The target is gluconate 5-dehydrogenase from Pseudomonadota.

Target sequence: MSALFDLTGKTALVTGSARGLGFAYAEGLAAAGARVILNDIRETLLAESVDALASKGYSAHGAAFDVTSEEAIEKAFAELDAQDIHVDILINNAGIQYRKPMVELELEKLAKSD

Starting antibody Fv, numbered sequentially along each chain: VH: EVQLQESGPSLVKPSQTLSLTCSVTGDSVSSREWSWIRKFPGNKLEYMGYIDNAGNTLYHPSLKSRISITRDTSKNQYYLQLNSVTTEDTATYYCASNSSLVWGAGTTVTVSS VL: DIVLTQSPATLSVTPGDSVSLSCRASQSVGINLHWYQQKSHESPRLLIKYAKKLNSGIPSRFSGSGSGTDFTLSINSVETEDFGMYFCQQTLTALHTFGGGTKLEIK

Backbone model:
Amino acid sequence: MSALFDLTGKTALVTGSARGLGFAYAEGLAAAGARVILNDIRETLLAESVDALASKGYSAHGAAFDVTSEEAIEKAFAELDAQDIHVDILINNAGIQYRKPMVELELEKLAKSD
Amino acid sequence: EVQLQESGPSLVKPSQTLSLTCSVTGDSVSSREWSWIRKFPGNKLEYMGYIDNAGNTLYHPSLKSRISITRDTSKNQYYLQLNSVTTEDTATYYCASNSSLVWGAGTTVTVSS
Amino acid sequence: DIVLTQSPATLSVTPGDSVSLSCRASQSVGINLHWYQQKSHESPRLLIKYAKKLNSGIPSRFSGSGSGTDFTLSINSVETEDFGMYFCQQTLTALHTFGGGTKLEIK
């Protein structure tokens, strides 16, 4: 993916990404140079999945919050913002009903296939 | 498997520049993020900073006027320079992979006249 | 900066005892906390990644628990080779931070 996908310097959050399609999205974004934040409420599974990406040298971190809870989502984003971590790309893989104008703008389609 | 090894002088005089090399095997130095960490006498660890896969750096604020981290992709190495050292810079210096948390063996540097 | 506070500073035990070491973060680090052992004259040895994941080659008597701000490293039935320093590290922020360490020593 030469000039079309270079996400160096971007931070991506993928909801429900410890396994399955969400993990595949997260790995694709990391391979394009993004810092990825994986999400799942299952903390042990999340640790395994973050480690799988980090072991490949990707910049990967875990955020264990409940994507069905508006309060948990707001708290998670406030905690990231307090640490000066700004999400540029949000992949709403878990199908959550959380809407922010800035977050939706960062969801410009990143549909890829191998 | 990624392996890292530090090299450089074990003794540096005050006011001089400390220069260390990290030799990387098992991966390209341009494909990962790489850090320098030091352990002071008394076992306190300090994360000094890193260089990312695009060549950008970030440094601990207490060091930002004195520190430089660079890399040479043709040699598969990255480097630490620490200017104007004092005896308080005496420590064991480690290179490490920033994401996979693999550490080198460490090299002890004493700053003394 | 996220400050990691380890307690106790020193823990004196007899081989065979089971122990718990604490690491408390000043702000939530989620699961992005790791544990190391360091013996004299050696580089740090990574024990636990991401709060709970045992690193390859580490004996199963080591385990990690916690998330957010409160983390524990447990050693079930301490062996003589386990004495040394233990550190926690957070990797959530771009500049990582380390705890001050716990010294595990023979009673």

All structures and outcomes here are computed predictions, with no affinity ever measured.

Suppose the starting design acquires light-chain Ile31 to Phe, in CDR-L1. Which way does binding move?

Prediction: Downward, most likely, and a long way. Ile31 rests against target Leu46, Ala47 and Gly62. Phe keeps these and adds Glu43 and Val50, but the light chain loses its hydrogen bond from Gln27 to target Gln83. The ring may be too bulky, shifting the binder despite touching more.

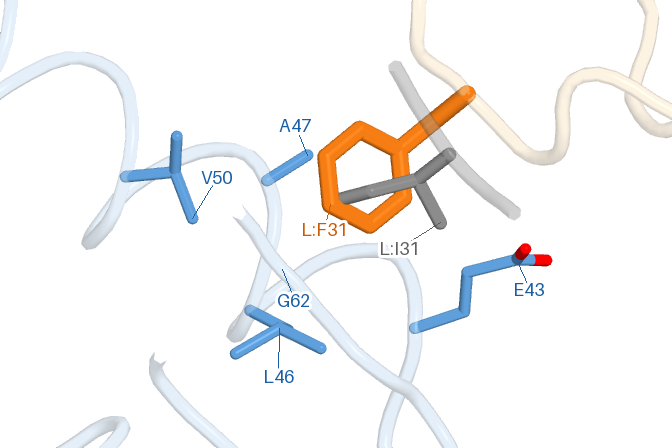
Light-chain Ile31 to Phe near target Leu46, Ala47 and Gly62, with the old side chain gray, the new orange and the target blue. Throughout, dashed lines are the polar contacts of just the one model drawn; some don't hold up in repeat predictions, and the text doesn't count them.

Say we engineer in heavy-chain Ala54 to Arg and light-chain Lys53 to Leu. Gain, loss, or no real change?

Prediction: Gain. In CDR-H2, Ala54 only grazes target Thr8, whereas Arg lies against it and forms a salt bridge with Asp6. In CDR-L2, Leu53 gives up lysine's salt bridges to target Glu48 and Asp51, but still touches both and adds Ala47. Either swap could be responsible, and both carry forward in the current lead.

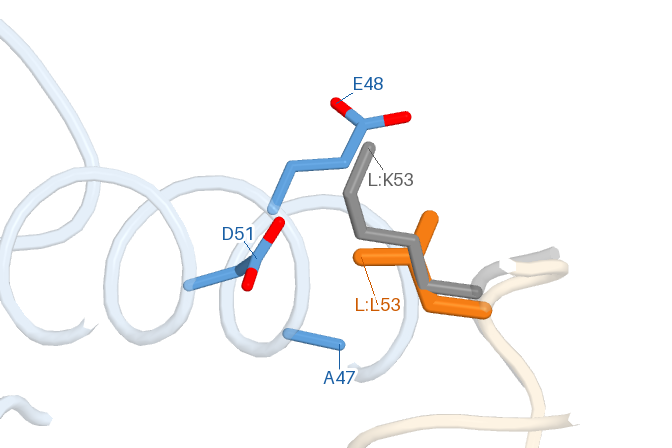
Light-chain Lys53 to Leu beside target Ala47, Glu48 and Asp51.

Is light-chain Thr93 to Glu, in CDR-L3, worth synthesizing for tighter binding?

Prediction: No, it probably binds far worse. Thr93 sits against target Gln83, which Glu hardly reaches. A long, charged side chain seems a poor substitute for a compact, branched one, though this contact alone hardly explains so large a drop.

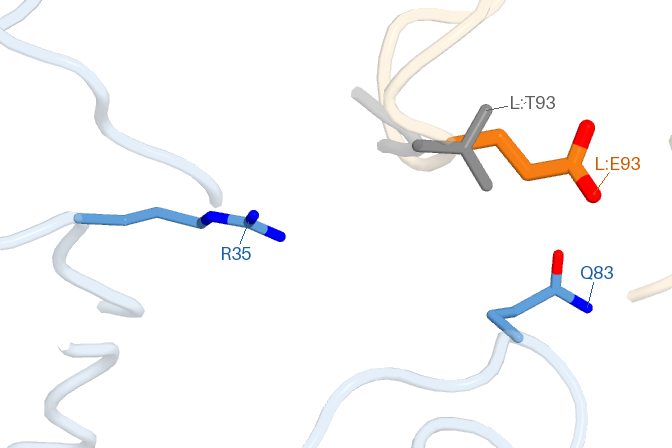
Light-chain Thr93 to Glu with target Arg35 and Gln83.

With heavy-chain Arg54 to Leu and light-chain Leu53 to Trp, does the binder hold the target any differently?

Prediction: Yes, it loses hold badly. The mutant cannot be placed reliably on the target, so its contacts are unknown. Leu cannot make arginine's salt bridge to target Asp6, and Trp might crowd the helix at target Ala47, Glu48 and Asp51, but the blame cannot be divided.

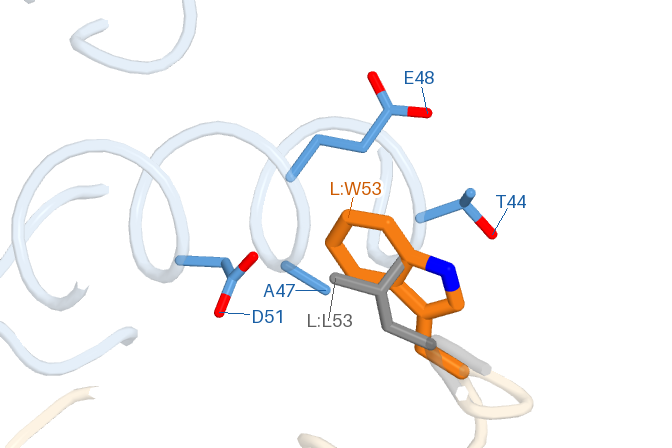
Light-chain Leu53 to Trp with target Thr44, Ala47, Glu48 and Asp51.

How does heavy-chain Ser100 to Leu, in CDR-H3, compare with the current lead in affinity?

Prediction: It falls short. Both side chains touch target Ser55, so the extra bulk finds no new partner. Meanwhile heavy-chain Ser99 moves its hydrogen bond from the backbone of target Tyr58 to that of Ala54, suggesting that Leu nudges the loop.

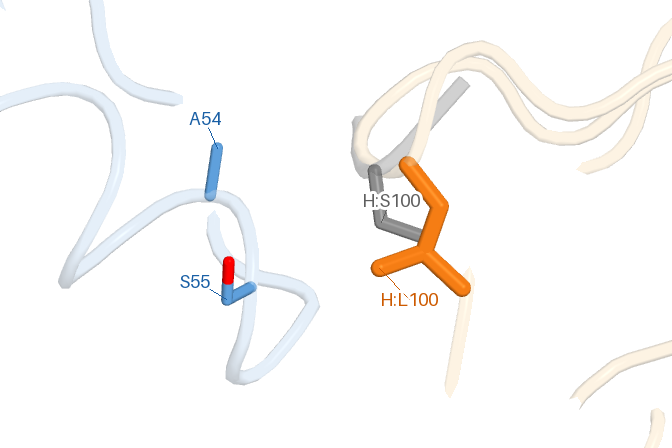
Heavy-chain Ser100 to Leu beside target Ala54 and Ser55.

If the binder carries heavy-chain Arg54 to Lys, heavy-chain Ser99 to Lys and light-chain Lys52 to Leu, does binding get stronger?

Prediction: No, it weakens sharply. Lys54 hydrogen-bonds to target Thr8 but misses the salt bridge to Asp6, despite keeping the positive charge. Lys99 still touches target Gly57 but drops serine's bond to the Tyr58 backbone. Leu52 stays against target Glu43 and Thr44 without lysine's salt bridge. These polar links vanish together, so their separate costs are unclear.

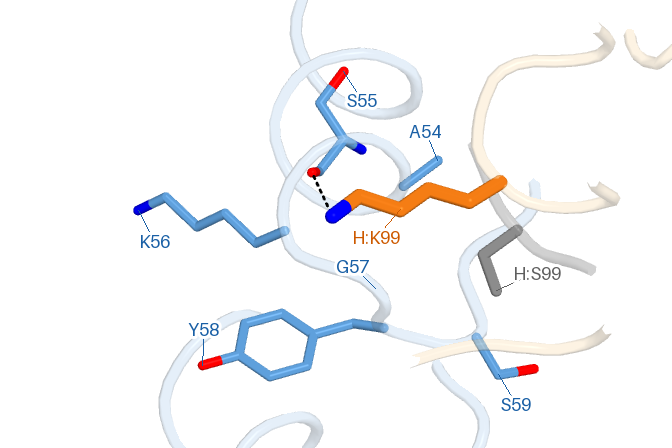
Heavy-chain Ser99 to Lys along target Ala54 through Ser59.

Imagine the current lead acquires heavy-chain Arg32 to Asn, light-chain Ser28 to Leu and light-chain Leu53 to Thr. Where does binding go?

Prediction: Steeply downward, most likely. In CDR-H1, Asn32 nearly loses arginine's contact with target Gly57. Thr53 only brushes target Ala47 and leaves Glu48 and Asp51. Leu28, in CDR-L1, keeps target Glu79 and adds a backbone hydrogen bond to Gln83. The shortened side chains may leave gaps, although no swap is tested alone.

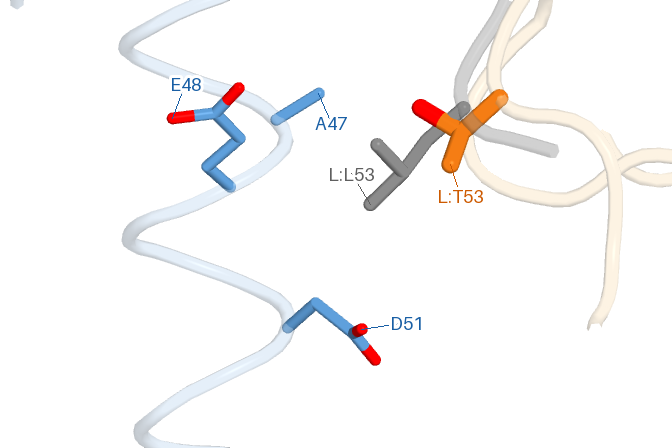
Light-chain Leu53 to Thr with target Ala47, Glu48 and Asp51.

Say we build light-chain Thr91 to Val, Leu92 to Phe and Thr93 to Val into CDR-L3. Does binding gain, lose or stay put?

Prediction: It gains. Positions 91 and 92 keep their backbone hydrogen bonds to target His61 and Arg35, respectively. Where Leu92 lies against target Ile85, Phe also reaches Ile37, His61, Leu80 and Gln83, while Val93 makes only glancing contacts. A ring filling a partly hydrophobic patch is a plausible explanation, but credit belongs to the set, and all three join the current lead.

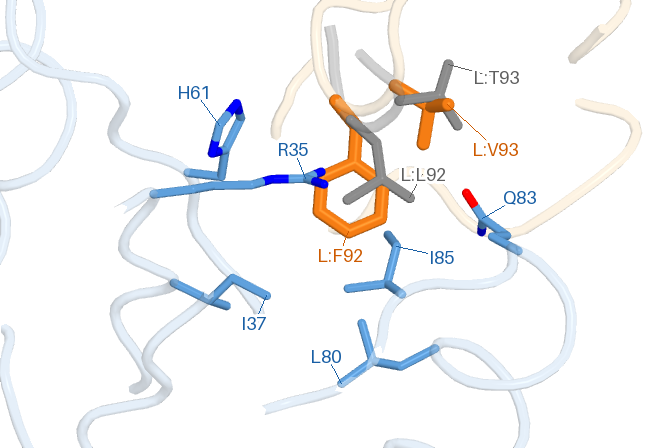
Light-chain Leu92 to Phe and Thr93 to Val among target Arg35, Ile37, His61, Leu80, Gln83 and Ile85.

If tighter binding is the goal, should we make light-chain Gly30 to Tyr, in CDR-L1?

Prediction: Yes, it is likely worth it. Gly30 scarcely meets target Gly62. Tyr lies against target Ala63 and hydrogen-bonds to Glu79, apparently using empty space with both its ring and its hydroxyl. Light-chain Ser67 also regains a hydrogen bond to target Glu43, although Ile31 on the same chain loses a backbone bond to target Gly62. Tyr30 carries forward.

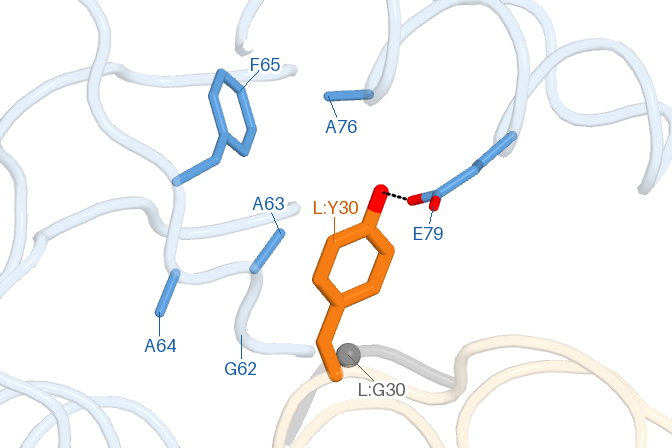
Light-chain Gly30 to Tyr near target Gly62, Ala63 and Glu79.

If we swap light-chain Lys49 to Arg and Lys52 to Pro, does the binder's hold change?

Prediction: Not really; it is much as before. At framework position 49, Arg preserves the salt bridge to target Asp51 and adds a hydrogen bond to Ser55. In CDR-L2, Pro52 gives up the salt bridge to target Glu43 and touches Thr44 and Ala47. The swaps may cancel or may each matter little, and neither is kept.

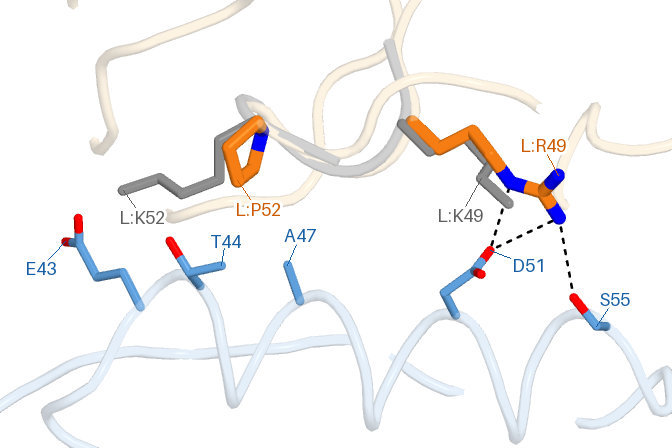
Light-chain Lys49 to Arg and Lys52 to Pro with target Glu43, Thr44, Ala47, Asp51 and Ser55.

How does the affinity of light-chain Tyr50 to Leu, in CDR-L2, measure up against the current lead?

Prediction: It matches closely. Leu covers the same target residues as Tyr: Ala47, Val50 and Asp51. Nonpolar coverage of this helix face seems to matter more than the ring or hydroxyl. Tyr50 stays.

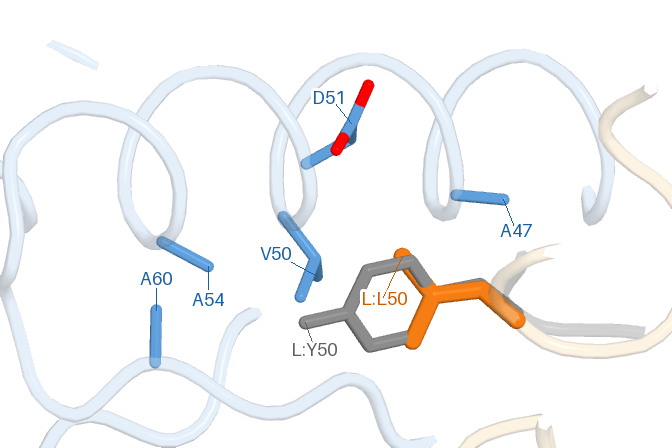
Light-chain Tyr50 to Leu beside target Ala47, Val50 and Asp51.

Would heavy-chain Asn53 to Tyr together with light-chain Phe92 to Leu strengthen binding?

Prediction: No, it stays about the same. In CDR-H2, Asn53 just skims target Thr8 and Gly33, whereas Tyr settles on Gly33 and hydrogen-bonds to the backbone at Gly57 and Ser59. Leu92 keeps target His61 and Ile85 but lets go of Leu80 and Gln83. A gain on one chain may offset a loss on the other; the current lead stands.

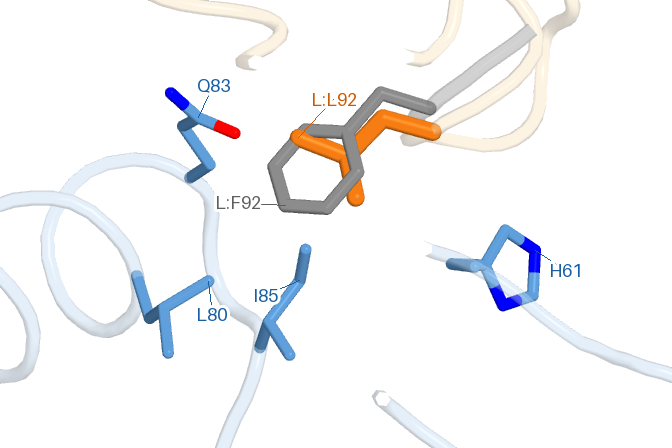
Light-chain Phe92 to Leu with target His61, Leu80, Gln83 and Ile85.

Suppose the current lead takes on heavy-chain Leu101 to Ile, in CDR-H3. In which direction does binding shift?

Prediction: Probably neither; it stays flat. Both isomers touch target Ala54, and this small hydrophobic contact seems indifferent to where the side chain branches. Leu101 remains.

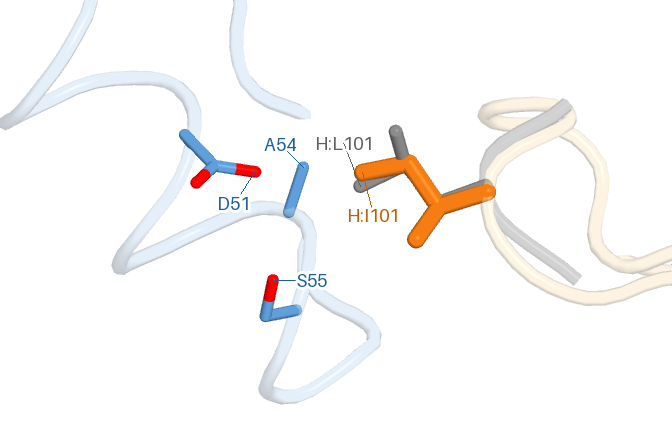
Heavy-chain Leu101 to Ile near target Asp51, Ala54 and Ser55.

Say we introduce heavy-chain Arg54 to Trp and light-chain Ile31 to Tyr. Gain, loss, or little difference?

Prediction: Loss, and a large one. Trp54 touches target Asp6 and Thr8 but cannot form a salt bridge. Tyr31 leaves target Leu46, Ala47 and Gly62 for Glu43 and Ala64, hydrogen-bonding to Glu43 while light-chain Ser67 loses its own bond there. This echoes Phe31 and suggests that rings fit poorly here, though losing Arg54 may contribute too.

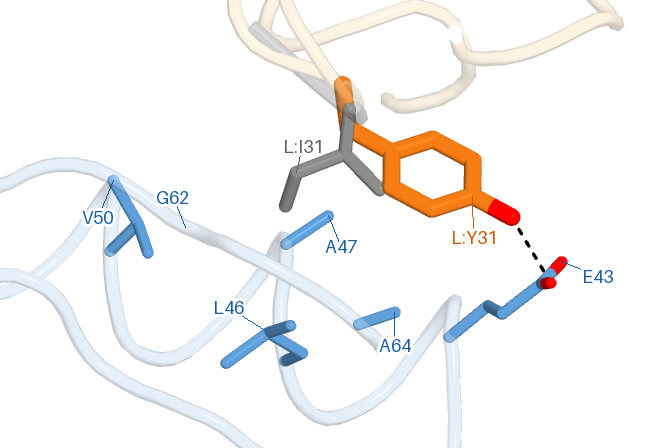
Light-chain Ile31 to Tyr among target Glu43, Leu46, Ala47, Gly62 and Ala64.

Is a mutant with only light-chain Lys52 to Leu worth making for tighter binding?

Prediction: Probably not; binding looks unchanged. Leu still touches target Glu43 but loses the salt bridge and the contact with Thr44. That bridge therefore seems dispensable, which points to the heavy-chain swaps as the likelier trouble in the earlier mutant containing Leu52. Lys52 stays.

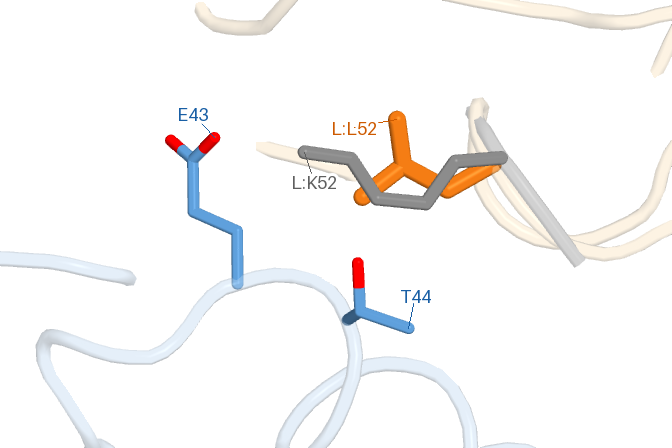
Light-chain Lys52 to Leu beside target Glu43 and Thr44.

If we swap heavy-chain Arg32 to His, heavy-chain Glu33 to Tyr and light-chain Tyr50 to Asp, does the binder hold on any differently?

Prediction: Yes, it loses much of its hold. No trustworthy arrangement of the complex emerges. In the current lead, Arg32 touches target Gly57, Glu33 lightly meets Ser59, and Tyr50 covers Ala47, Val50 and Asp51. Asp50 would put a negative charge near target Asp51, a plausible repulsion, but the CDR-H1 swaps cannot be cleared.

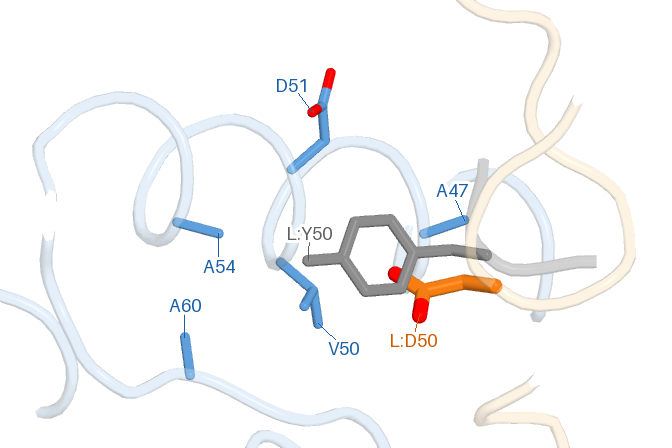
Light-chain Tyr50 to Asp, laid onto the earlier design's pose, near target Ala47, Val50 and Asp51.

The best design overall carries heavy-chain Arg54 and light-chain Tyr30, Leu53, Val91, Phe92 and Val93. It is predicted to bind far better than the start, with a confidently modelled interface.

Final sequence: VH: EVQLQESGPSLVKPSQTLSLTCSVTGDSVSSREWSWIRKFPGNKLEYMGYIDNRGNTLYHPSLKSRISITRDTSKNQYYLQLNSVTTEDTATYYCASNSSLVWGAGTTVTVSS VL: DIVLTQSPATLSVTPGDSVSLSCRASQSVYINLHWYQQKSHESPRLLIKYAKLLNSGIPSRFSGSGSGTDFTLSINSVETEDFGMYFCQQVFVALHTFGGGTKLEIK

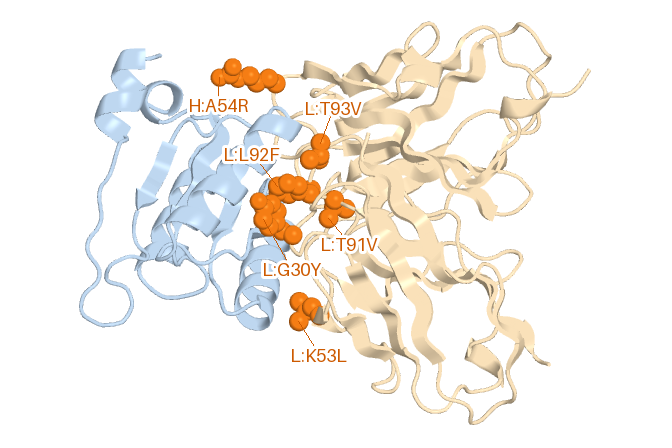
The final complex, with the target pale blue, the binder pale orange and side chains that differ from the start as orange spheres.

So what does this target want? The predictions favor an interface carried mostly by the light chain. Against the target helix around Ala47 and Asp51, they favor hydrophobic side chains: Ile at light-chain 31, Tyr or Leu at 50, and Leu at 53. Light-chain Lys49 supplies a salt bridge to target Asp51, while position 52 can do without its charge.

The best single-swap evidence supports light-chain Tyr30, reaching target Ala63 and Glu79. Light-chain Asn32 and the backbone of Val91 hydrogen-bond to target Gly62 and His61. Light-chain Phe92 against target Leu80, Gln83 and Ile85 is favored as part of a set, with a compact, uncharged neighbor at 93. On the heavy chain, the predictions favor Arg54 paired with target Asp6; every mutant replacing it fares far worse, though each carries other swaps.

The predictions argue against a ring at light-chain 31, Glu at light-chain 93 and Leu at heavy-chain 100. Less certainly, they discourage Asp at light-chain 50, Trp or Thr at light-chain 53, and replacing heavy-chain Arg32. Added bulk appears to help where there is room for it, and extra contacts alone do not ensure a better prediction.